# Shaping a helical minibinder against a HEPN domain protein

The target is a HEPN domain-containing protein from unclassified Euryarchaeota: MARRKSSLAASEEWFRKARRNLRVANANLDAGFVDVAAFYAQQAAEFALKALQIHRTGQFGRIHDLTRLSRELSAPPRILKLAALVTPAYVAARYPDAGGKITRRLAESMMEAARRIVRWVRRQMV

The starting binder has 65 residues: GDDDFKDVIKFLIKILKHHDLSPDQREETVEIIFDFVEAIKEDGDDDKEIRKILKEILKLIKKIQ

The site spans target helices and loops between D65 and S109, mixing nonpolar and charged side chains. Nothing here is measured: all structures and effects on binding are computed.

Each step modifies the incumbent, the best design so far, and is judged against it. The starting binder has no reliably modelled position on the target, so its contacts are unknown.

## Step 1

Binder helix 2 takes four replacements: Q to T at position 25, I to V at 32, E to S at 42 and D to Q at 43. Following these, predicted binding is about as strong as before. Removing two negative charges leaves the binder unplaced.

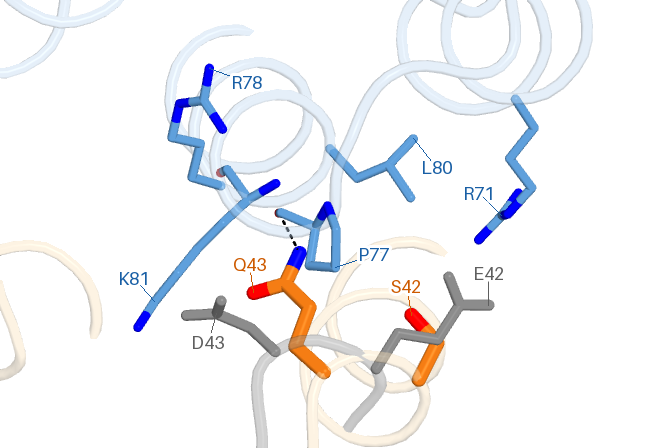
Binder Q43 and S42 near target R71 and K81, with old side chains gray, new ones orange and target residues blue. These views use one predicted model apiece and draw its polar contacts as dashes; a bond that most other predictions lack is treated as absent in the text.

## Step 2

The replacements are D to E at position 3, D to P at 4, L to Y at 21 and E to Q at 42. In the model, they appear neutral. No dependable interface emerges.

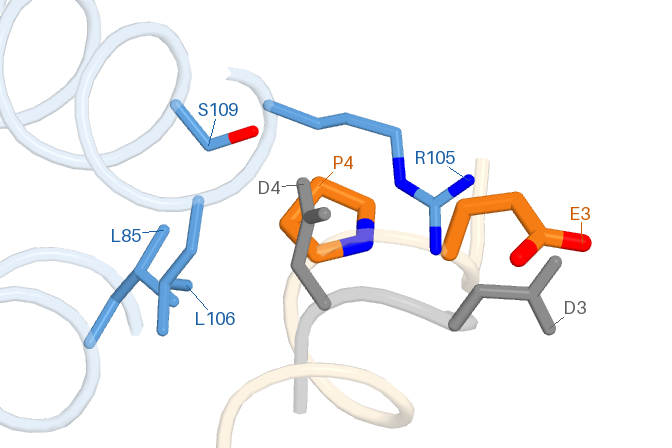
Binder P4 and E3 with target L85, R105 and S109.

## Step 3

Helix 2 receives E to M at position 28. Variant and incumbent are predicted to bind about equally. The nonpolar M28 lies against target Y90 and Y95, but this brings no evident advantage.

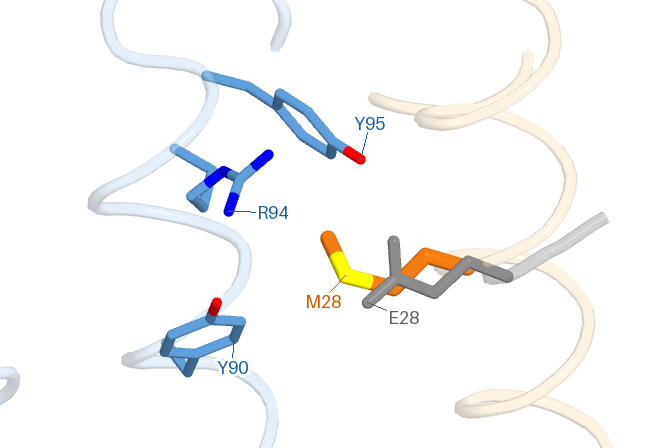
The replacement at binder position 28, with target Y90, R94 and Y95.

## Step 4

When E to K at position 42 reverses a charge in helix 2, predicted affinity holds. The binding arrangement remains uncertain.

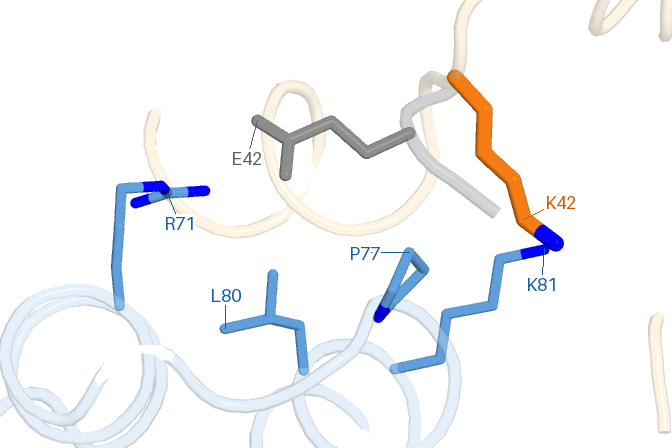
The replacement at binder position 42, with target R71 and K81.

## Step 5

E to K at position 42 returns, alongside D to G at 4, E to D at 28 and A to V at 39. Computed binding stays much as before, still without a settled interface.

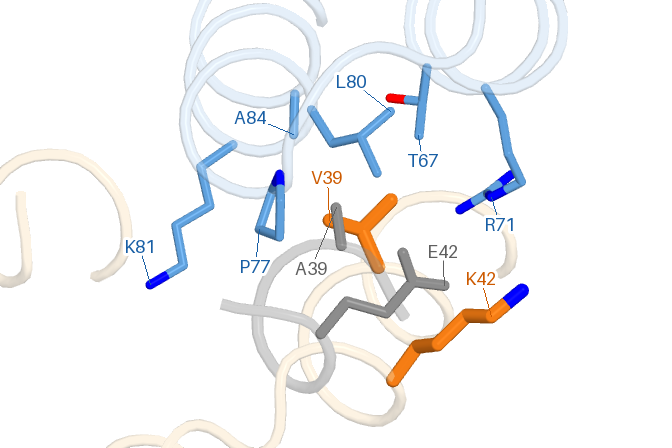
Binder V39 and K42 with target T67, R71 and L80.

## Step 6

The replacements are D to S at position 2 and E to M at 42. They appear neutral in the model. Polar, positive and nonpolar substitutes at 42 have all left the binder unplaced.

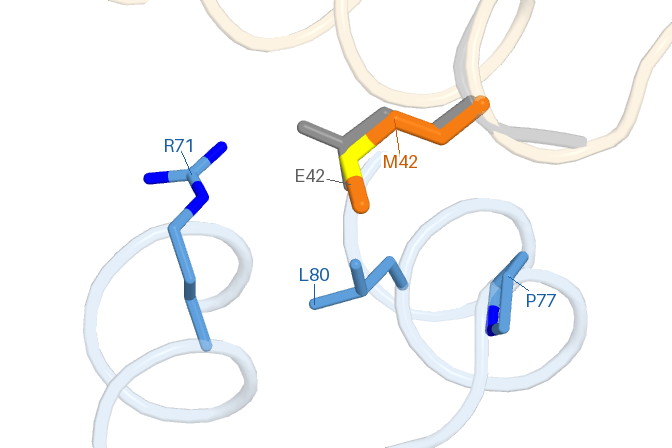
Binder M42 with target R71, P77 and L80.

## Step 7

Helix 1 takes D to S at position 4, F to S at 11 and K to I at 14. The variant is predicted to bind more weakly than the incumbent. Neither docks reliably, so contacts cannot explain the difference.

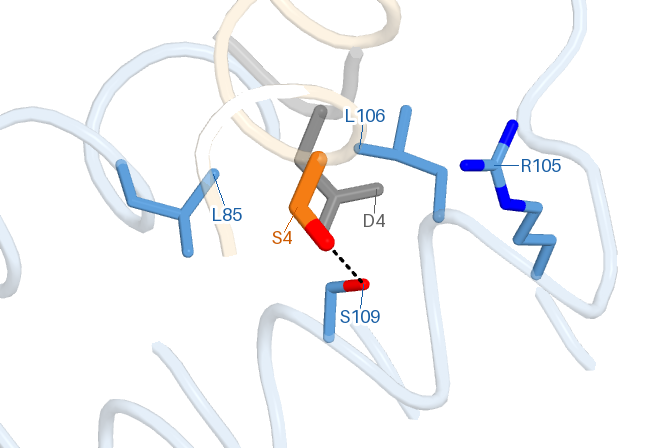
Binder S4 with target L85, R105 and S109.

## Step 8

The replacements are D to N at loop position 20 and, in helix 2, I to L at 32, F to V at 36 and E to K at 38. Predicted affinity rises, making this the incumbent.

Binder L32 now meets target D65 and T87, V36 meets A84, and K38 meets R71, while N20 has no consistent partner. Valine may let the helix approach more closely than bulky phenylalanine does, though no replacement is tested alone.

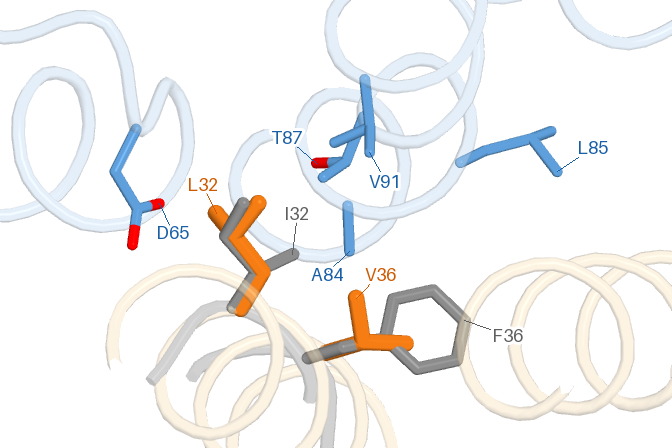
Binder L32 and V36 with target D65, A84 and T87.

## Step 9

Next comes K to E at position 14, where the lysine rests against target G100. Following it, predicted binding is stronger, and the replacement is kept.

E14 only grazes G100, but binder F11 gains contact with target V91. A negative charge plausibly suits the neighborhood of target K101.

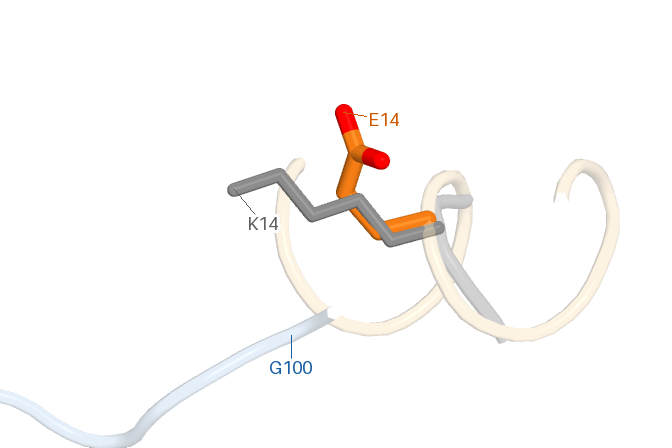
The replacement at binder position 14, beside target G100.

## Step 10

The replacements are V to A at position 8, F to V at 11, D to G at 35 and A to V at 39. Binder V8 touches target L85 and P88, F11 spreads over P88, V91, A92, G100 and K101, and A39 touches L80. D35 forms a salt bridge with R68 but sits near the like-charged D65. The set appears to boost computed binding and is carried forward.

A8 and G35 make only faint contact, V11 meets P88, G100 and I102, and V39 reaches T67, L80, K81 and A84. Binder L12, I15 and H18 also gain contacts. Trimming three side chains while enlarging another may seat the helices better.

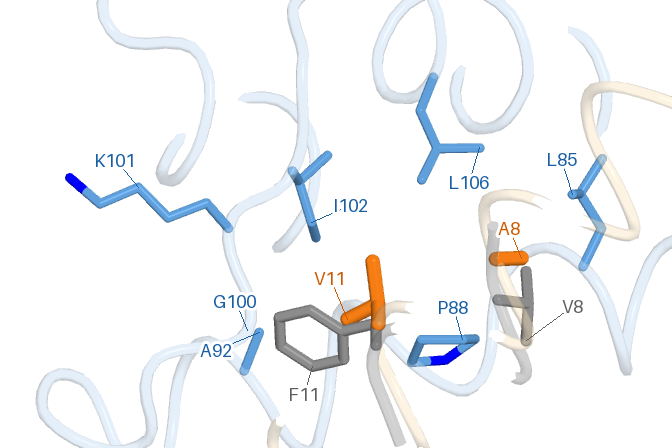
Binder V11 and A8 with target L85, P88 and I102.

## Step 11

The replacements are L to N at position 12 and E to L at 42. L12 lies on target P88, and E42 pairs with R71. The variant is predicted to bind far more weakly.

N12 touches P88 and V91 and hydrogen-bonds to the P88 backbone, but the R71 salt bridge disappears, as does binder H18's hold on D97. One new hydrogen bond probably cannot repay these losses and the burial of a polar group.

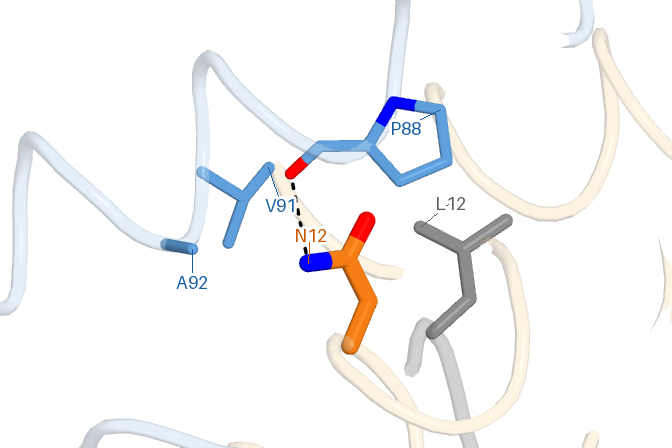
Binder N12 with target P88, V91 and A92.

## Step 12

The replacements are F to Y at position 5, H to Q at 18 and D to R at 43. F5 touches target L85, H18 hydrogen-bonds to the D97 backbone, and D43 pairs with K81. Predicted affinity falls sharply.

Y5 shifts to K81, Q18 keeps only contact with A98, and R43 has no steady partner. Losing both the hydrogen bond and the salt bridge is a likely cause.

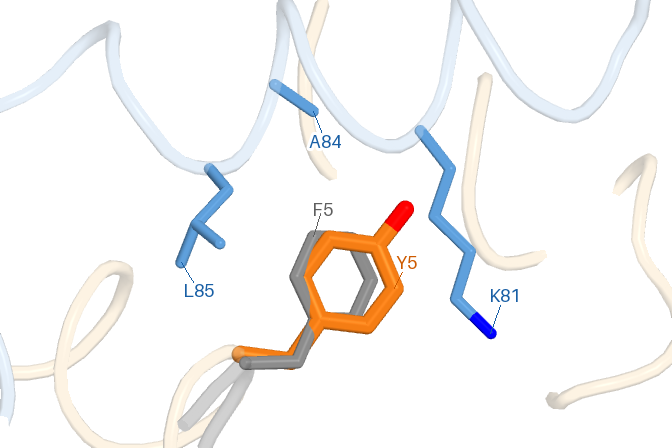
Binder Y5 with target K81, A84 and L85.

## Step 13

The replacements are H to N at position 18 and I to L at 53. H18 touches target D97 and A98, whereas I53, in helix 3, has no lasting contact. Modelled binding strengthens, and both are retained.

N18 hydrogen-bonds to the backbone of both D97 and A98. Its short amide seems to fit this loop better than histidine or the longer glutamine, although L53 could contribute through the fold.

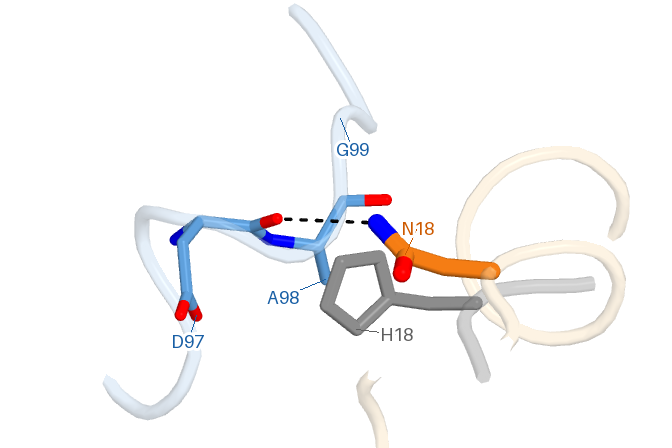
Binder N18 with target D97, A98 and G99.

## Step 14

The replacements are L to M at position 12, V to E at 36 and V to T at 39. L12 covers target P88 and V91, V36 covers A84 and T87, and V39 spans T67, L80, K81 and A84. The set appears to compromise predicted binding severely.

M12 loses V91, and T39 loses K81 and A84. E36 hydrogen-bonds to T67 and T87 but brings negative charge near D65. Repulsion and poorer packing probably outweigh the new bonds.

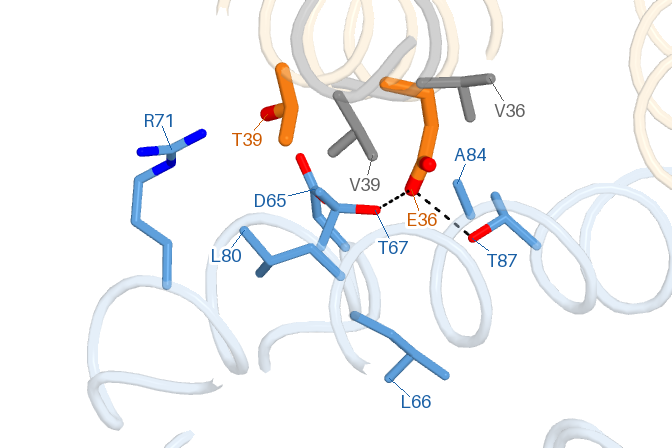
Binder E36 and T39 with target D65, T67 and T87.

## Step 15

The replacements are L to Q at position 12, which covers target P88 and V91, and Q to E at 25, which touches Y95. The variant's computed binding is far weaker than the incumbent's.

E25 still touches Y95, but Q12 loses V91, and binder D7 loses its salt bridge with R105. A polar amide again seems ill suited to this nonpolar patch.

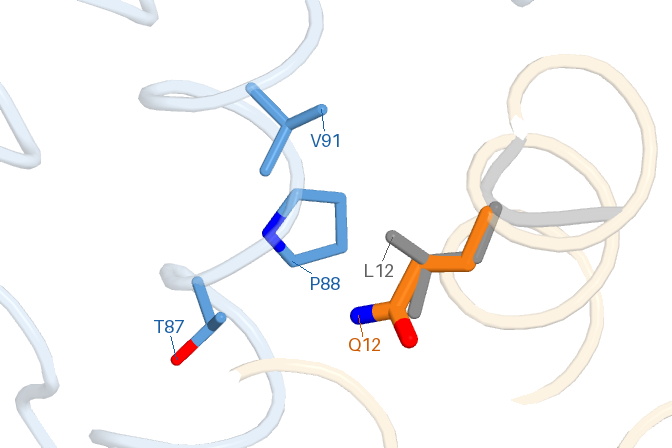
Binder Q12 with target T87, P88 and V91.

## Step 16

The replacements are F to R at position 5, Q to R at 25, E to Q at 28 and L to M at 32. F5 touches target K81, A84 and L85; Q25 touches Y95; E28 hydrogen-bonds to Y90 and Y95; and L32 spans D65, T87, Y90 and V91. Predicted affinity falls steeply.

The binder no longer docks reliably, which obscures the cause. Added positive charge may be unwelcome on a site already bearing lysines and arginines.

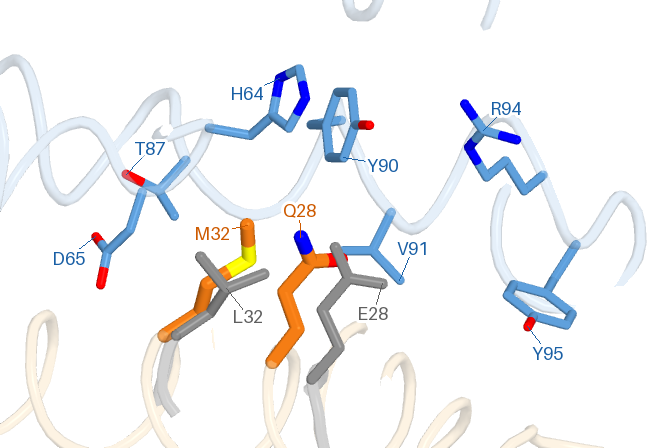
Binder M32 and Q28 with target T87, Y90 and Y95.

## Step 17

The replacements are Q to F at position 25, L to Y at 32 and G to Y at 35. Q25 and L32 hold the contacts just described, and G35 brushes target T67. Following these, predicted binding is much weaker.

F25 adds V91 and Y35 rests on T67, while Y32 moves toward P88 and hydrogen-bonds to the A84 backbone. Binder L12, E28 and T29 lose contacts, and E31 approaches the like-charged D65. Three new rings probably displace helix 2.

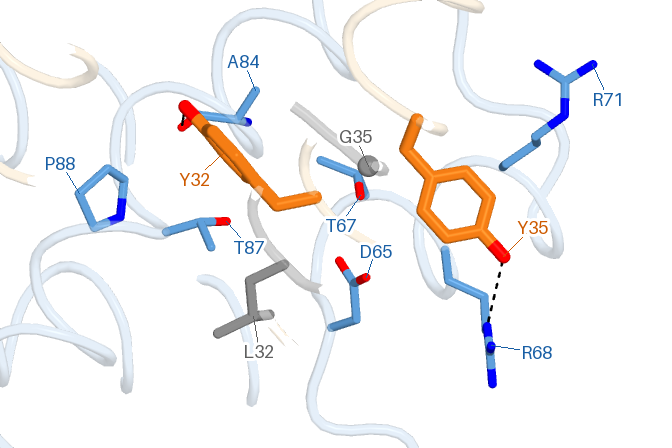
Binder Y32 and Y35 with target T67, A84 and T87.

## Step 18

The replacements are G to S at position 1, F to M at 5 and L to W at 12. G1 has no regular partner, F5 touches target K81, A84 and L85, and L12 covers P88 and V91. The set appears to boost modelled binding and becomes the incumbent.

S1 stays unengaged, M5 keeps only L85, and W12 covers T87, P88 and V91. Binder L21 gains A98, although helix 2 loses contacts with Y90 and V91. Tryptophan's broad ring may cover the patch better than leucine or methionine, but its contribution is not isolated.

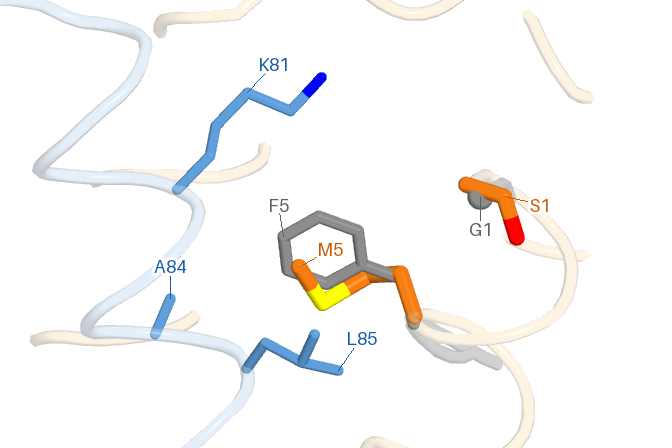
Binder M5 and S1 with target K81, A84 and L85.

## Step 19

The replacements are D to A at position 7, E to K at 14, L to F at 21 and L to I at 58. D7 pairs with target R105, E14 hydrogen-bonds to the K101 backbone, L21 touches Y95 and A98, and L58 has no stable contact. Variant and incumbent are predicted to bind about equally, so the incumbent stays.

A7 loses the salt bridge, K14 sits near the like-charged K101, and F21 loses A98. Binder E28 regains its hydrogen bond to Y90, but the contacts do not fully explain the tie. The advantage of E14 may depend on context.

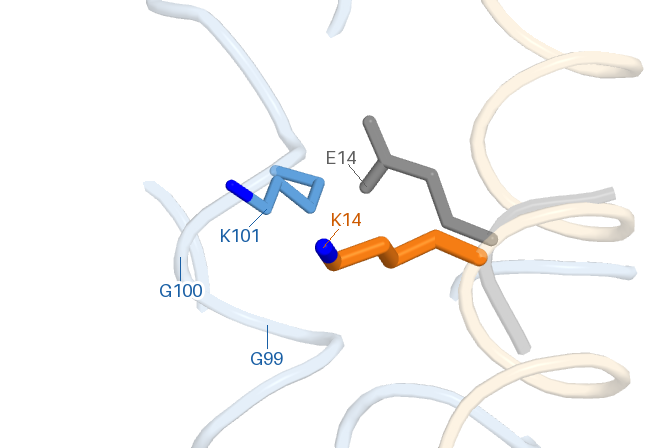
Binder K14 with target G99, G100 and K101.

## What the target wants

The best design comes from step 18 and combines the replacements of steps 8, 9, 10, 13 and 18: SDDDMKDAIKVWIEILKNHNLSPDQREETVELIFGVVKVIKEDGDDDKEIRKLLKEILKLIKKIQ

It has a confidently modelled interface and is predicted to bind far better than the start.

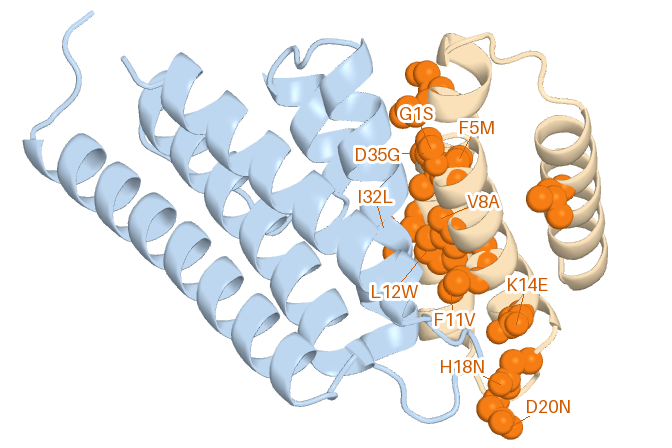
The final complex, with the target pale blue, the binder pale orange and changed side chains as orange spheres.

The predictions favor a nonpolar center. In binder helix 1, M5 meets target L85, while V11, W12 and I15 cover the patch around P88, V91 and A92. In helix 2, L32, V36 and V39 lay aliphatic side chains along T87, A84 and L80, with little bulk at 35.

Around this center, they favor a short amide at binder position 18 for the D97 and A98 backbone, and acidic residues facing the target's positive charges: D4 and D7 with R105, E28 with R94, E42 with R71 and D43 with K81. Binder E14 bonds to the K101 backbone, though it and D7 appear replaceable in combination.

The predictions disfavor polar residues at 12 and 39, added negative charge near target D65, aromatic crowding at 32 and 35, and losing the salt bridges at 42 and 43. Most of these lessons rest on grouped replacements, so they are firmer as a pattern than at any single position.